Designing a minibinder against a DUF3892 domain-containing protein

A tryptophan sits in a loop at this site, beside a strand rich in isoleucine and a helix lined with acidic side chains. The target is a DUF3892 domain-containing protein from an unclassified Schubertvirus, possibly one domain of it, and the binder has 81 residues.

Target sequence: MAIKLTITVGDETKVHAAGCADLRKARTRAEAYNGYITISFPEGTDERAIWIDHNEDFLREAFDMGEEHPENAAWPLTFLPCSHEAGVVKNPDRTWTEADQNA

Starting binder: MISLEEIEKEANKGPGFLPEAVYSDGSKEPFFDPANWGFTEEDLKELIKQVKKRKRKTKNKVTIIALSYVLRRLRRELAKQ

In silico complex, binder last:
Amino acid sequence: MAIKLTITVGDETKVHAAGCADLRKARTRAEAYNGYITISFPEGTDERAIWIDHNEDFLREAFDMGEEHPENAAWPLTFLPCSHEAGVVKNPDRTWTEADQNA
Amino acid sequence: MISLEEIEKEANKGPGFLPEAVYSDGSKEPFFDPANWGFTEEDLKELIKQVKKRKRKTKNKVTIIALSYVLRRLRRELAKQ
């Protein structure tokens, strides 16, 4: 079963389940100042996989330019509890290594 | 030559959980999931180029993020070739 998410874009970029209560509050309070994106991912997708999908172009470019910490080029994501209830697997790893670049 | 703009128009008619951006003024940007379109390797390479160019030209955060997901999915499709 696909994981259905809404990603709100404001001062922070936050990941919600598509129908969660926190999403209704975020929309009402204009915490999504720039808007939002709806998107789905395969069952079993973890936080790091979404972070990579969100940032791969930035990460690869930073690595190619010789940055010591390419992950600093990434746009951060905050995963709300409803996203985990929708099936996103927790994974706090936010690193980009030579192995990742060569994969 | 394949045109990203023409594909985006057709994607607006597709399923609702492909990358869909809704801006703060209520307007929408057409985006697409490149799976199952039957794109050739040459088409995919050209689309990647056009998506990267548009991503570099825009300052809109929602558009940048939506294009990042499209770009990753295009690269995944290309890798299947």

The binder's first strand pairs with the target strand at Y36 and T38, while its third helix reaches from the target's W75 to the acidic D53, E56 and D57. Every structure and binding change here is a model's prediction, and none has been measured. Each round mutates the parent sequence, meaning the best binder so far.

The binder's S24 lies in a loop against the target's N34. What happens to predicted binding in the S24→A variant? It likely stays put. Alanine only grazes target residues Y33, N34 and G35, which suggests the serine hydroxyl contributes little. The parent is kept.

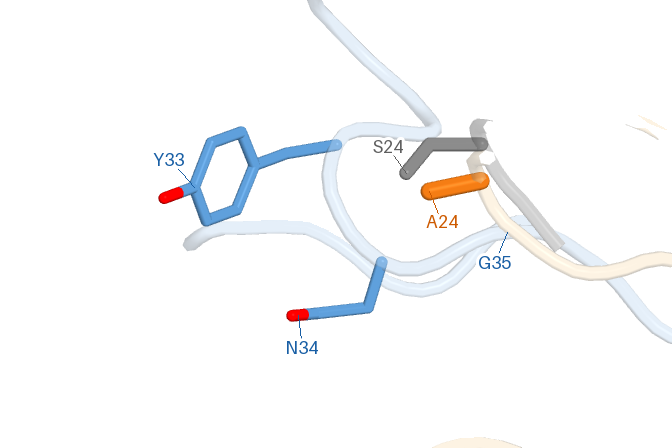
S24→A beside the target's Y33, N34 and G35, with the old side chain gray, the new one orange and target residues blue. Only one of the repeated predictions is pictured each time, with dashes for its possible hydrogen bonds; only those that persist from model to model count as bonds in the text.

In the third helix, R76 forms a salt bridge with the target's D53. Is predicted binding worse or better with R76→L? Neither, and the parent stands. Leucine finds no lasting contact. The bridge seems dispensable, perhaps because the binder's R72 also pairs with D53.

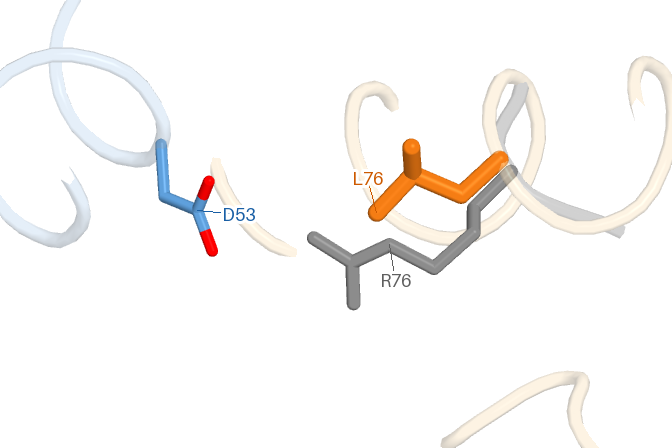
R76→L with the target's D53.

A66, in the same helix, just brushes the target's I37. Is the A66→V variant predicted to bind more tightly than the parent? No, much less tightly. Valine does meet I37, but the binder's K61 loses the target's V9, its I64 trades W75 for F58, and its F17 leaves K4. The larger, branched side chain probably shifts how the helix sits.

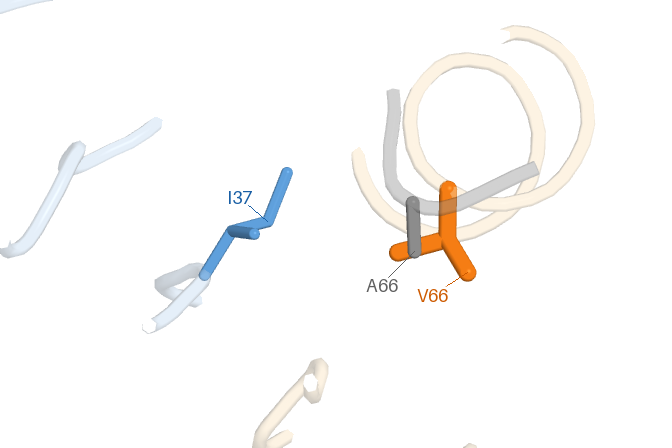
A66→V with the target's I37.

The third helix's R73 rests on the target's I39 and hydrogen bonds to the backbone of S40. What should we expect of binding with R73→I? It likely goes down. Isoleucine keeps neither contact, presumably because it is too short and has no polar tip to offer.

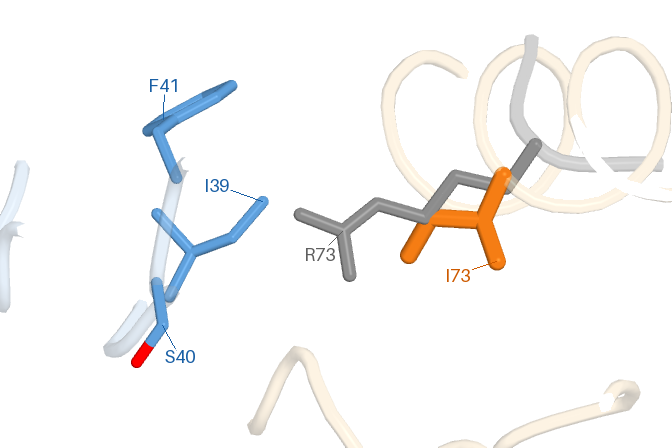
R73→I near the target's I39, S40 and F41.

V22, in the first strand, lies against the target's Y36 and shares a backbone hydrogen bond with it. Is modelled binding worse or better with V22→T? Better, and T22 joins the parent sequence. The contacts are the same, so they do not explain the gain. Threonine keeps the branched shape that suits a strand, and its hydroxyl may be more comfortable near water.

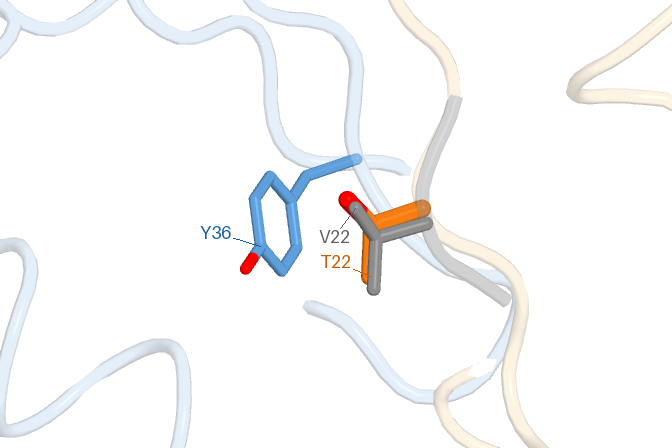
V22→T with the target's Y36.

In the third helix, R72 forms salt bridges with the target's D53 and E56, close to the positive R60, while R76 pairs with D53. Is a variant with both R72→K and R76→Y expected to bind more tightly than the parent? No, far less tightly. The model cannot place this binder reliably, so there are no new contacts to read. Changing both arginines may disturb the fit at the acidic helix, but neither mutation can be singled out.

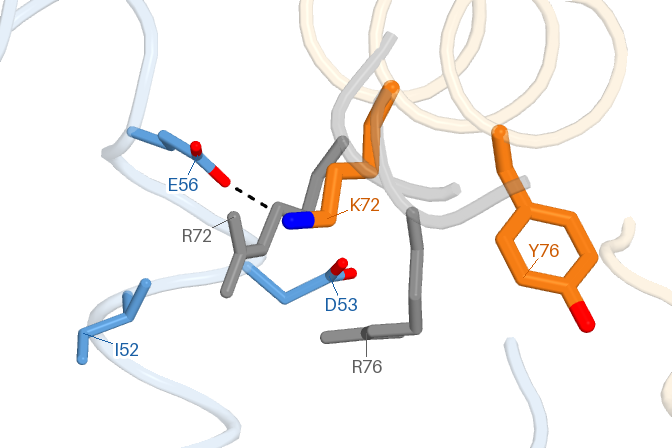
R72→K and R76→Y near the target's I52, D53 and E56.

From the second helix, K55 makes a salt bridge with the target's D57 and leans on F58. What happens to computed binding with K55→V? It likely falls. Valine has no persistent partner, and the binder's Y69 loses the target's I50. A short, uncharged side chain probably cannot replace the link to D57.

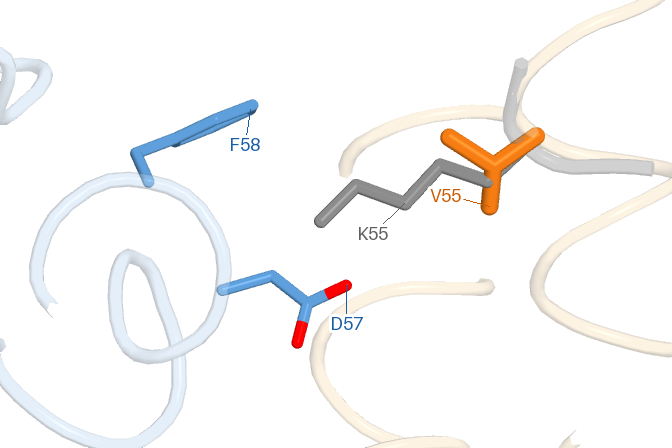
K55→V near the target's D57 and F58.

K52, in the second helix, grazes the target's D57. Y69, in the third, nestles among the target's I7, I39, F41, I50, D53 and H54, hydrogen bonding to the histidine. Is predicted binding worse or better with K52→H and Y69→I together? Much worse, and no dependable arrangement of the complex emerges. Losing the well-connected tyrosine is a plausible cause, though its effect cannot be separated from that of K52→H.

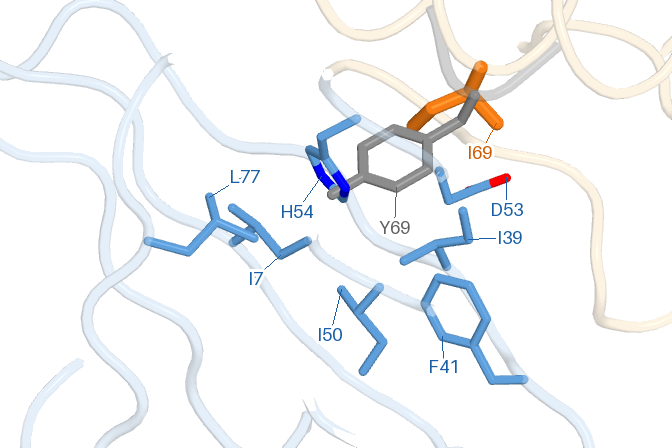
Y69→I among the target's I7, I39, F41, I50, D53, H54 and L77.

Return to K55 and its contacts with the target's D57 and F58. Does the modelled K55→L variant bind more tightly than the parent? No, much less tightly. Leucine also fails to hold on to the target, and the binder's R75 loses a salt bridge with the target's E56. Both hydrophobic replacements suggest that the lysine's charge and reach matter, though why leucine costs more is unclear.

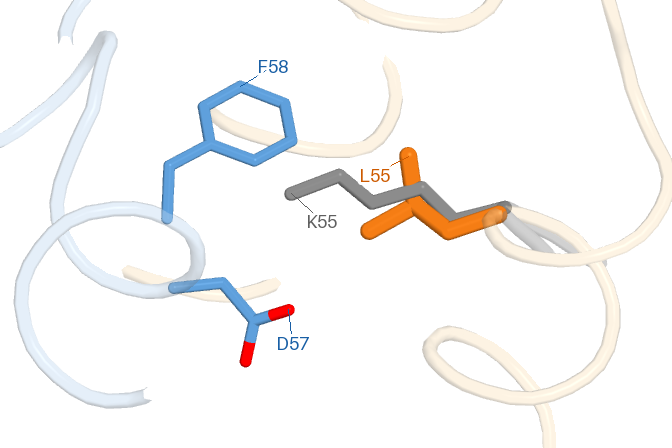
K55→L near the target's D57 and F58.

P19, in the first strand, touches the target's I39. What happens to predicted binding with P19→L? It likely goes up, and L19 is carried forward. Leucine covers both I37 and I39 of the target, and the binder's E20 gains a backbone hydrogen bond to the target's T38. The binder's R73 exchanges I39 and S40 for a salt bridge with the target's D53. Leucine probably fills the hydrophobic surface better, and removing proline may let the strand pair more regularly.

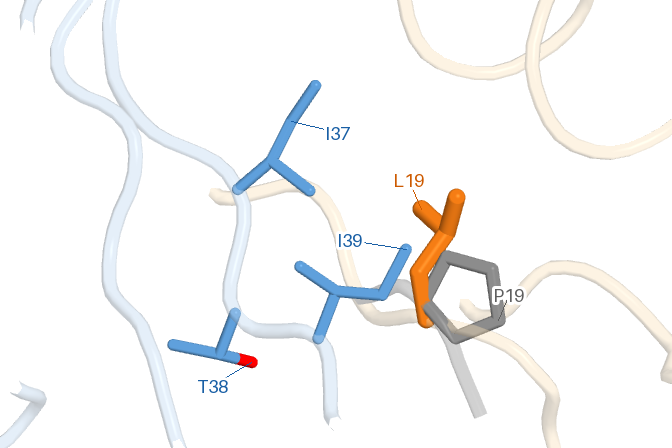
P19→L with the target's I37, T38 and I39.

Y23, in the first strand, skims the target's N34 and G35, while V62, in the third helix, fits against those residues and the target's V9 and I37. Is computed binding worse or better with Y23→Q and V62→S? Far worse. Glutamine only brushes G35. Serine stays by G35 and hydrogen bonds to the N34 backbone, but gives up V9 and I37. Lost hydrophobic contact may be responsible, although either mutation could contribute.

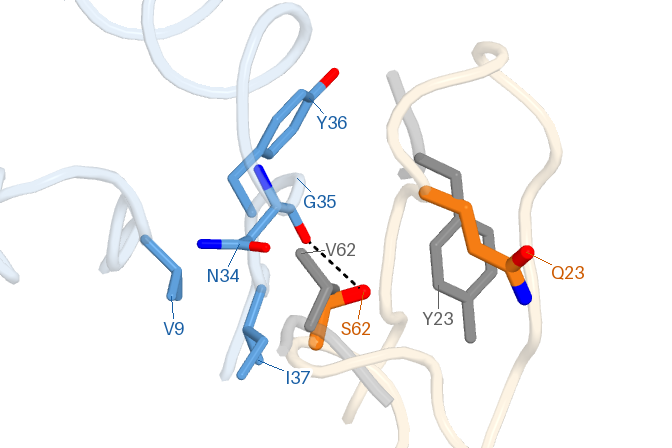
V62→S and Y23→Q near the target's V9, N34, G35, Y36 and I37.

L19 now covers the target's I37 and I39, and the third helix's I64 lies against the target's W75. Is the variant with L19→T and I64→A predicted to bind more tightly than the parent? No, less tightly. Threonine keeps I39 and hydrogen bonds to the target's T38 backbone but loses I37, while alanine falls short of W75. Both shrink a hydrophobic side chain, and the cost may be shared.

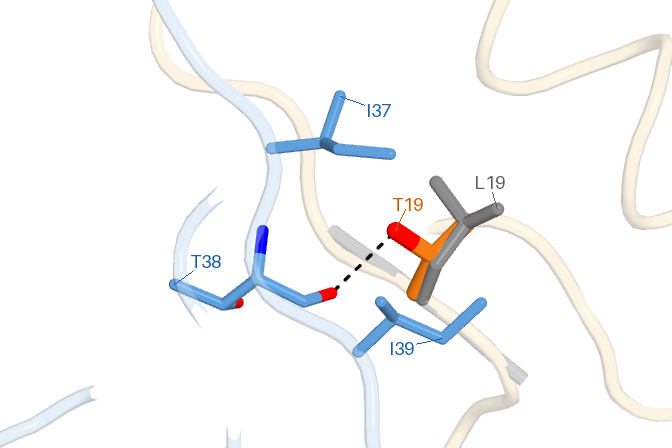
L19→T with the target's I37, T38 and I39.

I65, in the third helix, sits among the target's V9, I37, H54 and W75. What do we expect of binding with I65→N? It likely holds steady, so the parent is unchanged. Asparagine loses V9 and I37 but stays against W75 and hydrogen bonds to H54. That bond may make up for the lost hydrophobic contact.

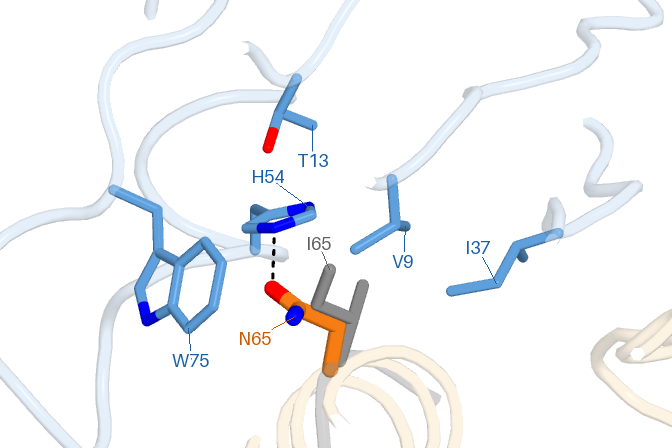
I65→N among the target's V9, T13, I37, H54 and W75.

R72 touches the target's I52 and forms salt bridges with D53 and E56, near the target's R60. Is modelled binding worse or better with R72→S? Neither, and arginine stays. Serine hydrogen bonds to both acids, and the binder's K52 gains a salt bridge with the target's D57. These may compensate, so the earlier result with lysine and tyrosine cannot be put down simply to losing R72.

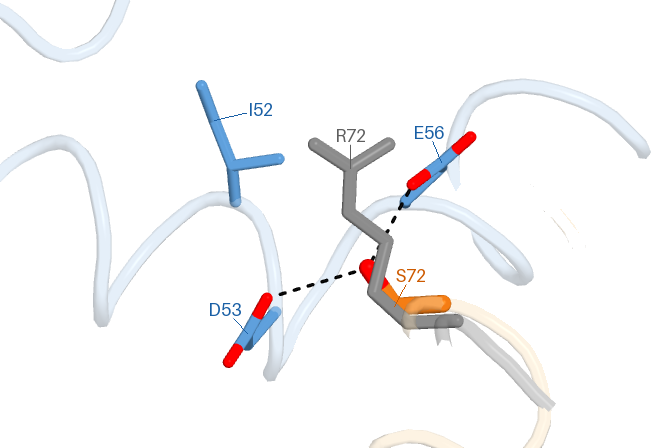
R72→S with the target's I52, D53 and E56.

E8, in the first helix, has no regular contact with the target, and the loop's S24 still meets the target's N34. Is the variant with E8→L and S24→A expected to bind more tightly than the parent? Yes, more tightly, and both mutations are kept. Leucine remains off the interface, while alanine rests on N34 and forms a backbone hydrogen bond with it, apparently extending the strand pairing. S24→A alone made little difference in an earlier parent, so the gain could come from L8, the combination or the changed background.

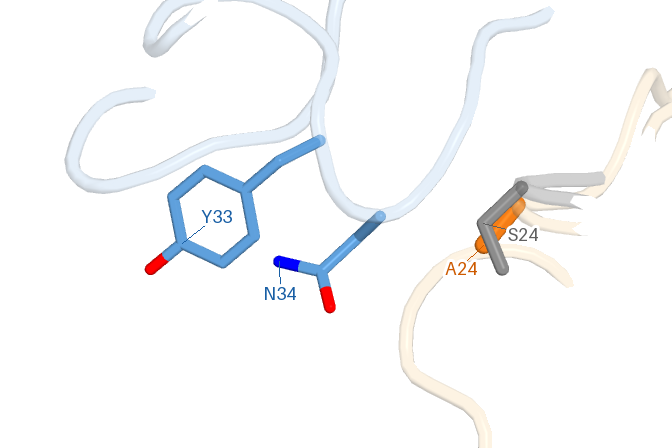
S24→A with the target's Y33 and N34.

E29, in the second strand, has no stable partner on the target. What happens to predicted binding with E29→I? It likely stays where it is, and the parent stands. Isoleucine is also out of contact, which probably explains the result, although the binder's K28 picks up a hydrogen bond to the target's Y36.

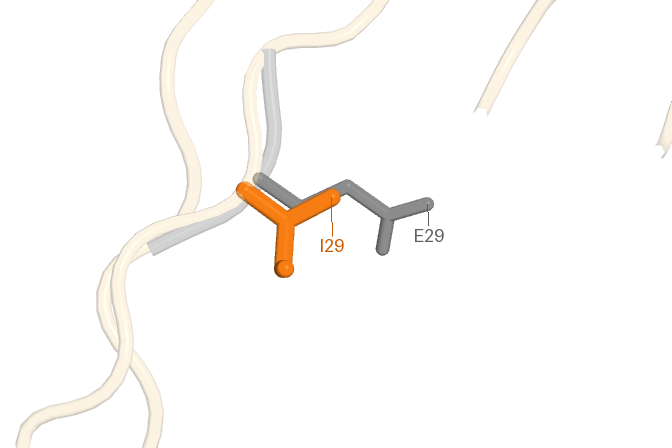
E29→I, with no target residue near enough to be drawn.

Y69 now contacts the target's I39, F41, D53 and H54, with a hydrogen bond to H54. Is computed binding worse or better with Y69→L? Worse. Leucine keeps D53 and H54 but loses the hydrogen bond, I39 and F41, and the binder's I64 slips off the target's W75. Tyrosine's long ring and hydroxyl seem suited to this partly hydrophobic, partly polar pocket, consistent with the earlier variant carrying isoleucine.

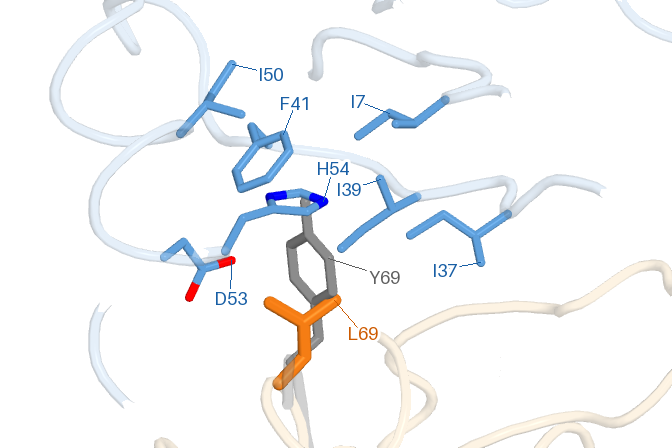
Y69→L among the target's I7, I37, I39, F41, I50, D53 and H54.

The second helix's K52 makes only glancing contact with the target's D57. Is the K52→S variant predicted to bind more tightly than the parent? No, less tightly. Serine does not reach the target, the binder's R75 loses its bridge to E56, and its L18 leaves I39. The lysine's charge may attract the acidic helix even without a firm contact.

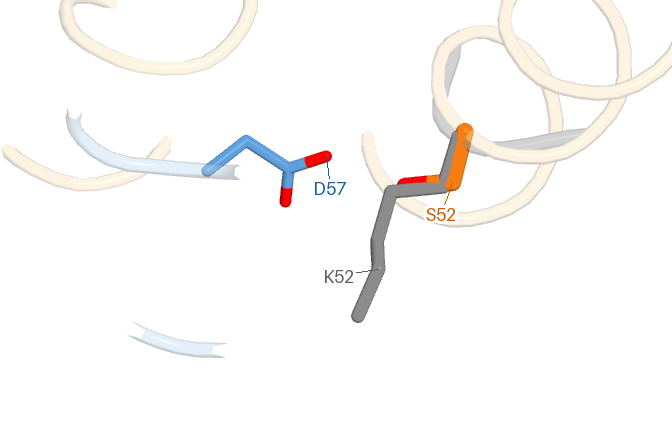
K52→S near the target's D57.

The best design overall carries E8→L, P19→L, V22→T and S24→A. Its predicted binding is far better than that of the starting binder, and the model is confident of its interface.

Final binder: MISLEEILKEANKGPGFLLEATYADGSKEPFFDPANWGFTEEDLKELIKQVKKRKRKTKNKVTIIALSYVLRRLRRELAKQ

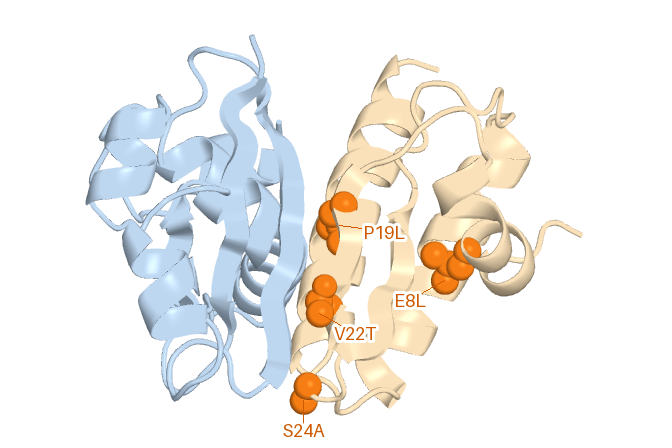
The final complex, with the target pale blue, the binder pale orange and side chains that differ from the start as orange spheres.

What does this target want from a binder? The predictions favor a strand whose backbone pairs with the target's N34, Y36 and T38 through binder positions 24, 22 and 20. They prefer threonine to valine at 22, and leucine to proline at 19, where it covers the target's I37 and I39.

In the third helix, they favor tyrosine at 69 to join the target's hydrophobic strand to H54, and small alanine at 66. Hydrophobic V62 and I64 appear worth keeping against the target's V9, I37 and W75, though each was changed only alongside another mutation. Position 65 accepts isoleucine or an asparagine that hydrogen bonds to H54.

Facing the target's acidic helix, the predictions favor long, positive side chains at binder positions 52, 55 and 73, while 72 tolerates serine and 76 tolerates leucine. They argue against hydrophobic replacements for K55 or R73, shortening K52, extra bulk at 66, an aliphatic side chain at 69, and pairing lysine at 72 with tyrosine at 76.